# Designing a nanobody against bacterial adenine phosphoribosyltransferase

Target, adenine phosphoribosyltransferase: MNLRHYVRDIPDYPKKGITFFDITPILSTPKAFRYVIDQLYEKYKDCGADKIVAADARGFIFGAPLALKMGIGFVPIRKPGKLPYKNRCVTYDLEYGSDTLCMHVDAIEQGDKILMIDDLLATGGTAEGMIKLIREAGGEIVGAGFVIQLSFLDGDEVMRAADVKHDFLIGID

Starting nanobody, numbered sequentially along its chain: QLQLVESGGGLVQAGGSMRLSCAASRNVADYHLGWHRQAPGKQRELVAKIRDTLTYYADSVKGRFTISRDNTKNTVYLQMNSLKVEDTAVYYCAASPHLRLQLYWGQGTQVTVSS

The two are predicted to dock like this:
């Protein structure tokens, strides 16, 4: 299956010079959606993860079905104020300010092996924040899977600098 | 607005060498700079990129191609050695500011490798 055919390119969104890669045709096409989950499963079925961690909201779409298929737990990461109960949060720098990611304080136990899942690796900012959160909670990251990588941008640098092996299903150059 | 102008393309025999240049219209010291190529009937692919001293090369060109930059001239180079017929493509210069999603492209320069 050629997954790239199920990704819609939206030029100049949200700003001129940016291409938004819309994954909704994958989601609405049962064979394509199953194929994505099956490909991620084949990559990670033997990685030894205890839990999948994914970020709000498109990461949940792939992370939760994969966690179910692998028979492991799922841990959502969200922006502040979106998770009732006690939170652990990390703030990380962006070109224009910062952003904050949170998870429940009891979501990860010391020594848990964690698989990170997200839809897109672009500049790597979200991935870097997730890595920091997971490691501060005592988790060991055993891999990171992405549906799409924007290969010209920073994301692969960020993952290498953090010593996290990652894979992707669609490379966009 | 950033403008990128490629030069140095043309015809070369297999086993030969060629150097591509790309001049930027303004300071790009803190940019990702790089080269993509598109062969007839194929998708455009990343060939090499550089930011600061960090480099990346596609597996198909490792050991044969070298990317470098001269920040005083706002120019990025692609040295192509041991050229093969399959390296025939239009080569595009690309630039993106660090930690931004914006991507700027040159017009492209044809490289043709004859056997």
């Amino acid at each position: 299956m050629n997954l790239r055919h199920y990704v819609r390119d939206i030029p100049d969104y949200p700003k001129k010079g940016i291409t938004f890669f819309d994954i909704t045709p994958i989601l609405s096409t049962p064979k394509a959606f199953r194929y994505v989950i099956d490909q991620l499963y084949e990559k990670y079925k033997d990685c030894g993860a205890d839990k999948i961690v994914a970020a709000d909201a498109r990461g949940f779409i792939f992370g939760a079905p994969l966690a179910l298929k692998m028979g492991i737990g799922f841990v959502p990461i969200r922006k502040p104020g979106k998770l009732p109960y006690k939170n652990r949060c990390v703030t990380y720098d962006l070109e224009y300010g910062s952003d904050t990611l949170c998870m429940h304080v009891d979501a990860i136990e010391q020594g848990d092996k964690i698989l990170m899942i997200d839809d897109l690796l672009a500049t790597g900012g979200t991935a870097e924040g997730m890595i920091k959160l997971i490691r501060e909670a005592g988790g060991e990251i055993v891999g990171a899977g992405f549906v799409i990588q924007l290969s010209f941008l920073d994301g692969d640098e960020v993952m290498r600098a953090a010593d996290v092996k990652h894979d992707f299903l669609i490379g966009i150059d | 607005q950033l403008q990128l102008v490629e030069s140095g393309g043309g015809l070369v025999q297999a086993g030969g060498s060629m150097r591509l240049s790309c001049a930027a219209s303004r300071n790009v010291a803190d940019y990702h700079l790089g080269w993509h190529r598109q062969a007839p009937g194929k998708q455009r692919e990343l060939v090499a990129k550089i930011r600061d001293t960090l480099t990346y090369y596609a597996d198909s060109v490792k050991g044969r191609f070298t990317i470098s930059r001269d920040n005083t001239k706002n120019t990025v180079y692609l040295q192509m050695n041991s050229l093969k017929v399959e390296d025939t493509a239009v080569y595009y210069c690309a630039a993106s500011p660090h930690l931004r999603l914006q991507l700027y492209w040159g017009q492209g320069t044809q490289v043709t490798v004859s056997s």

All structures here are computed, and every verdict on binding comes from those models rather than from measurement.

## Round 1

Problem: Characterise the effect of the binder replacement R51Y on binding to the target.

Solution: Unfavourable: predicted binding suffers greatly. In CDR2, R51 forms a salt bridge with target E157, and with tyrosine there the binder has no reliably modelled position. This acidic spot probably calls for a positive charge. The starting design remains the baseline.

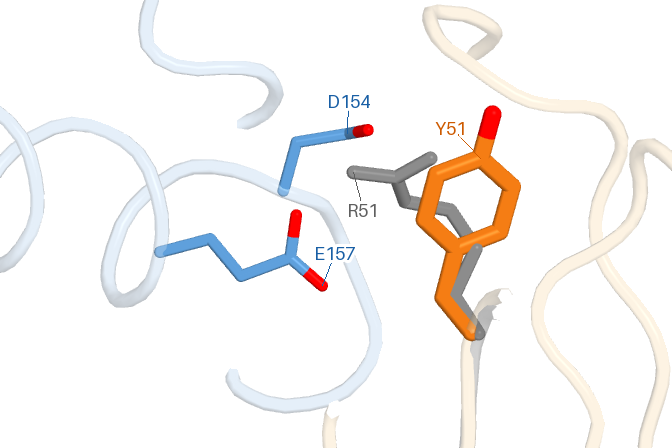
R51Y overlaid on the baseline's pose near target D154 and E157, with the old side chain gray, the new one orange and target residues blue. The close-ups each come from a single predicted structure, whose polar contacts are dashed; the text goes by what most predictions agree on, which may be fewer bonds.

## Round 2

Problem: Is binding diminished in the H32I variant?

Solution: No; predicted binding is greatly enhanced. In CDR1, H32 lies against target F152 and D154 and hydrogen-bonds to D154. Isoleucine loses that bond but touches both residues and adds target L153, suggesting that nonpolar contact is worth more here. Binder R51 also shifts its salt bridge from target E157 to D154, while binder L99 loses its backbone hydrogen bond to D154. H32I joins the baseline.

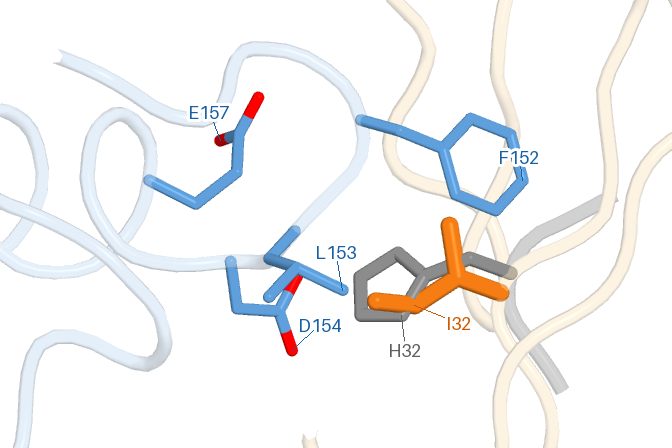
H32I with target F152, L153, D154 and E157.

## Round 3

Problem: How does a variant with K49V and H98R fare against the baseline?

Solution: It is predicted to fare far worse. In CDR2, K49 hydrogen-bonds to the backbone of target S151 and L153, touches F152 and forms a salt bridge with D156. In CDR3, H98 hydrogen-bonds to target D154. The variant cannot be placed with confidence. Valine's inability to make lysine's polar contacts is a plausible cause, but neither replacement is tested alone. Both are dropped.

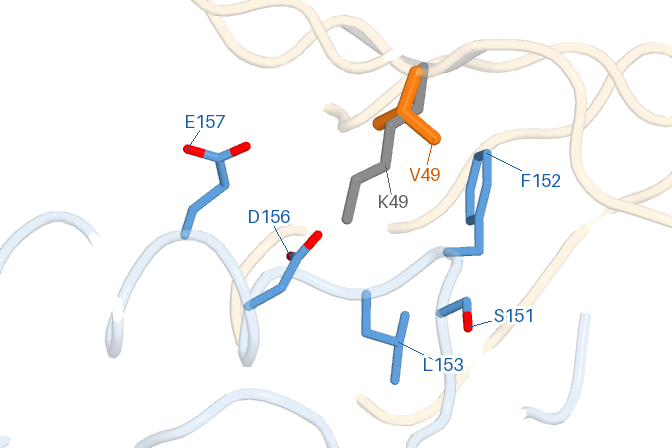
K49V overlaid on the baseline's pose, with target S151, F152, L153, D156 and E157.

## Round 4

Problem: Make a call on L103I: keep, cut or indifferent?

Solution: Keep; predicted binding improves. Either residue at this CDR3 position makes a backbone-to-backbone hydrogen bond with target G17 and rests against F152. Isoleucine, which branches closer to the backbone, also reaches target L153 and probably fits this nonpolar patch more closely. L103I joins the baseline.

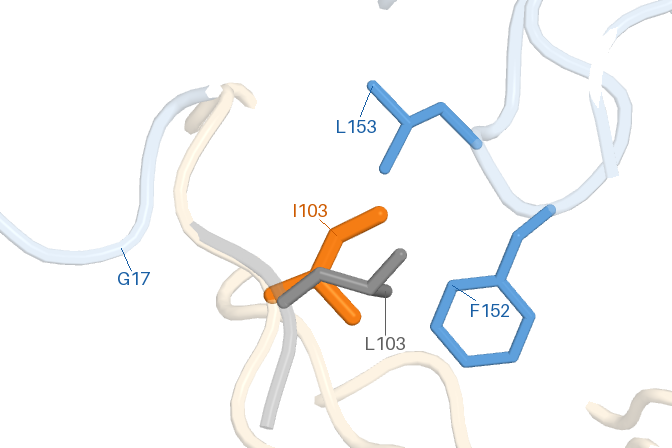
L103I with target G17, F152 and L153.

## Round 5

Problem: Do I32L and R100S together give better affinity than the baseline has?

Solution: Yes, better predicted affinity. Binder L32 stays on target F152 and L153 but leaves D154. In CDR3, R100 contacts target E95 and Y96, with a salt bridge to the first and a hydrogen bond to the second; the smaller serine touches and hydrogen-bonds to E95 alone. Binder K49 gains a hydrogen bond to the target's F152 backbone, binder L99 reaches target D93, and binder S96 loses contact with F152. Neither replacement can be credited separately, and both join the baseline.

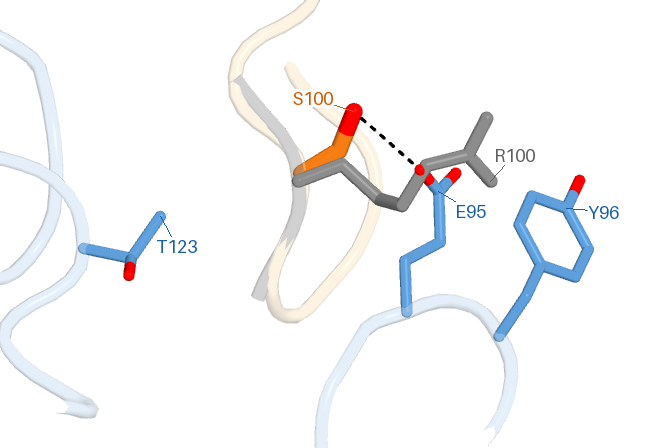
R100S with target E95, Y96 and T123.

## Round 6

Problem: Say what Q102T does to the interaction with the target.

Solution: Nothing notable; the modelled interaction holds. In CDR3, Q102 touches target K15, G17 and I18 and hydrogen-bonds to the K16 backbone. The shorter threonine keeps only G17, so the other contacts seem to add little. The baseline keeps Q102.

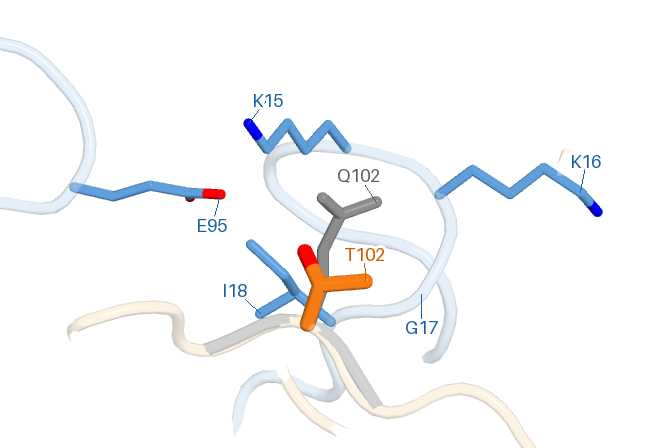
Q102T with target K15, K16, G17, I18 and E95.

## Round 7

Problem: Characterise the effect of S100F on binding.

Solution: Unfavourable: predicted binding drops sharply. Phenylalanine still touches target E95 but lacks serine's hydrogen bond, and binder L99 loses its own contact with E95. A rigid, nonpolar ring is probably a poor neighbour for this carboxylate. The baseline keeps S100.

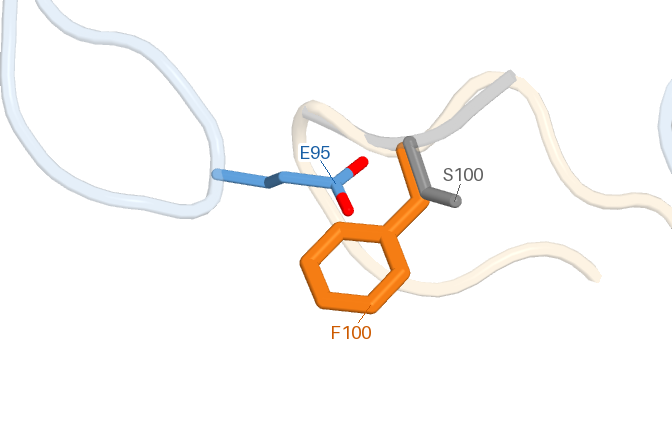
S100F with target E95.

## Round 8

Problem: Is binding diminished in the L33S variant?

Solution: No, it is predicted to be undiminished. Leucine and serine alike only graze target F152 from this CDR1 position, which may explain the tolerance. Binder R44 gains a hydrogen bond to the backbone of target D173, without evident benefit. The baseline keeps L33.

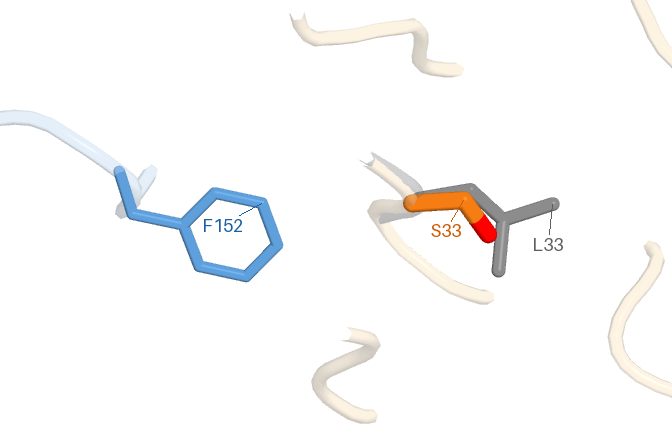
L33S with target F152.

## Round 9

Problem: Briefly, how does the A94L variant fare against the baseline?

Solution: It fares far worse in the prediction. Framework residue A94 sits against target F152. Leucine does too, but binder H36 loses its contact with that ring, suggesting that the extra bulk crowds a snug site. The baseline keeps A94.

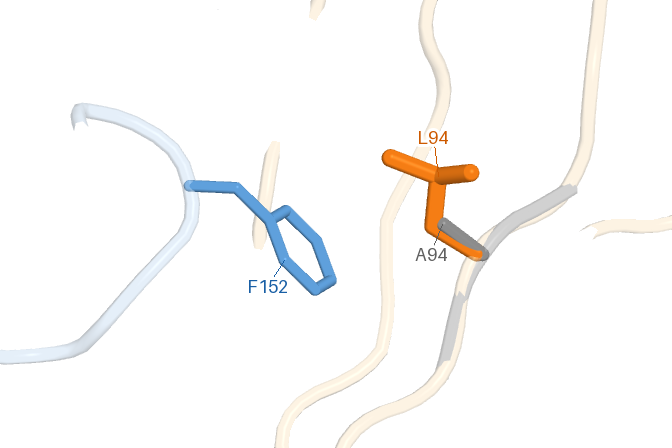
A94L with target F152.

## Round 10

Problem: Make a call on Y56H: keep, cut or indifferent?

Solution: Indifferent; predicted binding is flat. In CDR2, Y56 only brushes target D156, and histidine makes no lasting contact, so the position appears peripheral. Binder R44 again gains a hydrogen bond to the target's D173 backbone. The baseline keeps Y56.

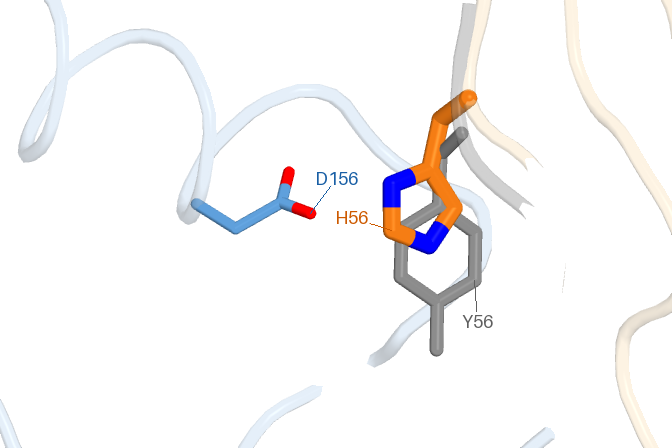
Y56H with target D156.

## Round 11

Problem: Do L32K and S100Y together give better affinity than the baseline has?

Solution: No, much poorer predicted affinity. Binder K32 keeps target L153 and forms a salt bridge with D154 but leaves F152. Binder Y100 touches target E95 without serine's hydrogen bond. Although binder H98 gains a hydrogen bond to D154, binder K49 loses its bond to the F152 backbone, and binder L99 loses target D93 and E95. Given S100F, the ring could suffice to explain the loss, so lysine's share is unknown. Both are dropped.

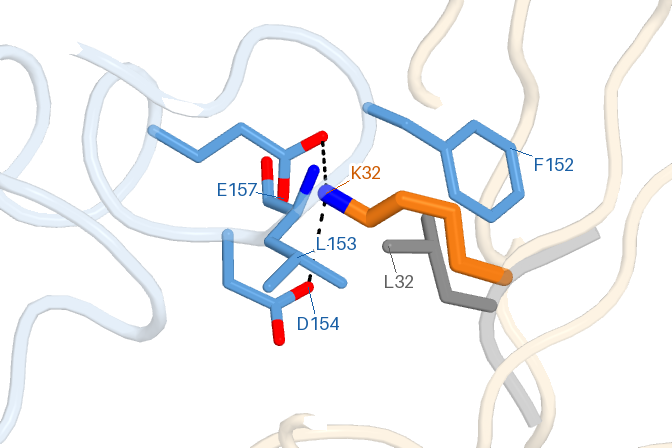
L32K with target F152, L153, D154 and E157.

## Round 12

Problem: Say what Y56H and Q102A together do to the interaction.

Solution: Nothing notable; the computed interaction holds. Histidine gives up a faint contact with target D156, while alanine retains only target G17 of glutamine's partners. Both original side chains again seem dispensable. The baseline is unchanged.

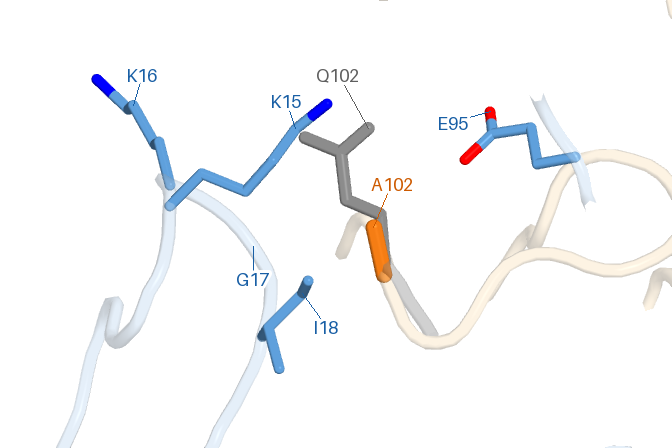
Q102A with target K15, K16, G17, I18 and E95.

## Round 13

Problem: Characterise the effect of A95G on binding.

Solution: Neutral: predicted binding is essentially unaltered. This CDR3 residue scarcely reaches target F152 with or without its methyl group, so there is probably little to lose. The baseline keeps A95.

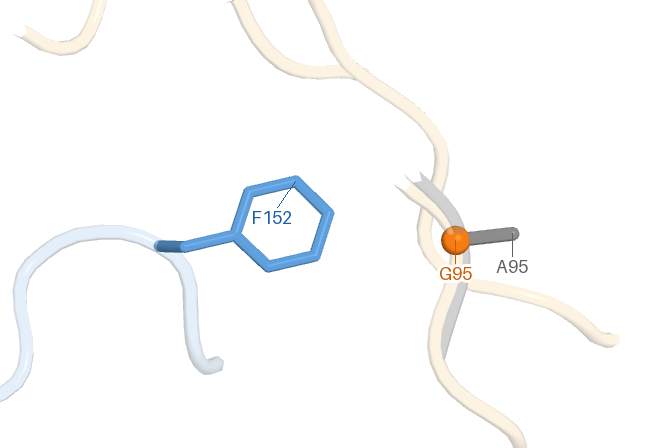
A95G with target F152.

## Round 14

Problem: Is binding diminished in the I103V variant?

Solution: No, predicted binding is about the same. Valine keeps the backbone hydrogen bond with target G17 and the contact with F152 but loses L153, while binder R44 gains a hydrogen bond to the target's D173 backbone. Reaching L153 therefore seems an incomplete explanation for isoleucine's advantage over leucine; the early branching that valine shares may matter. The baseline keeps I103.

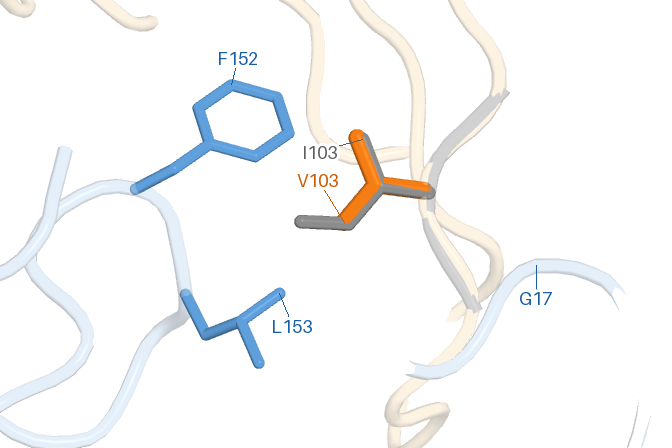
I103V with target G17, F152 and L153.

## Round 15

Problem: How does the L99R variant fare against the baseline?

Solution: It is predicted to fare about equally. In CDR3, L99 lies along target D93, L94 and E95. Arginine keeps the first two, perhaps through its long aliphatic stem, but forms no salt bridge despite the nearby acids. Binder Q102 also loses contact with target I18. The baseline keeps L99.

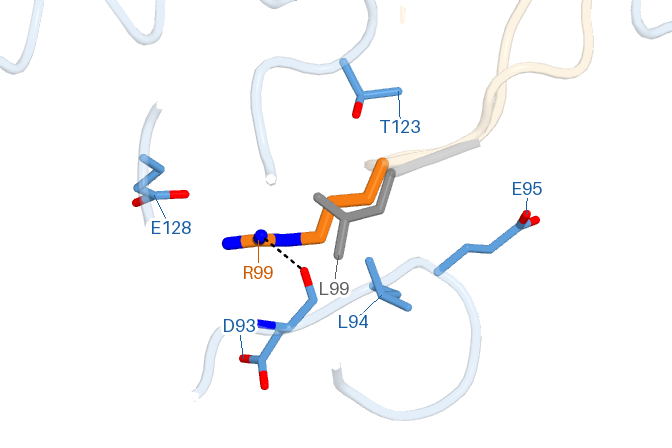
L99R with target D93, L94, E95, T123 and E128.

## The best design

The round 5 design carries H32L, R100S and L103I relative to the start and is predicted to bind far better, with a confidently modelled interface.

Final sequence: QLQLVESGGGLVQAGGSMRLSCAASRNVADYLLGWHRQAPGKQRELVAKIRDTLTYYADSVKGRFTISRDNTKNTVYLQMNSLKVEDTAVYYCAASPHLSLQIYWGQGTQVTVSS

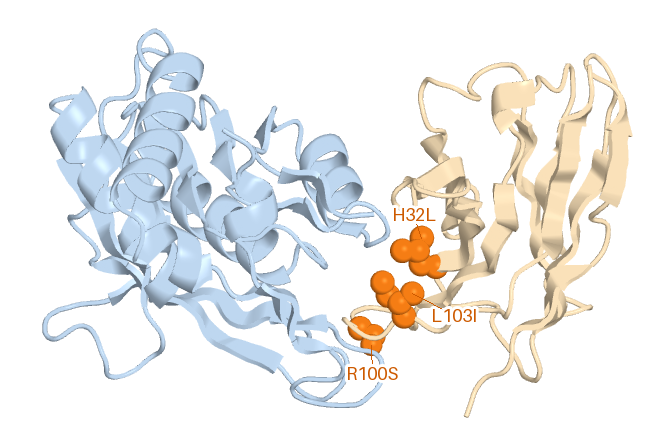
The final complex, with the target pale blue, the binder pale orange and side chains that differ from the start as orange spheres.

## What this target wants

The predictions favour nonpolar cover for target F152 and L153: leucine or isoleucine at binder position 32, and isoleucine or valine at 103, whose backbone pairs with target G17. Binder H36, L46 and a small A94 complete the surroundings of F152.

Beside that patch, they favour positive charges, with binder K49 and R51 facing target D156 and D154. At binder position 100, they favour a hydrogen-bond donor such as serine for target E95.

Binder positions 33, 56, 95, 99 and 102 tolerate the replacements tried, without predicted gain. The models argue against bulk at 94, an aromatic ring at 100, tyrosine at 51, and the pairs K49V with H98R and L32K with S100Y.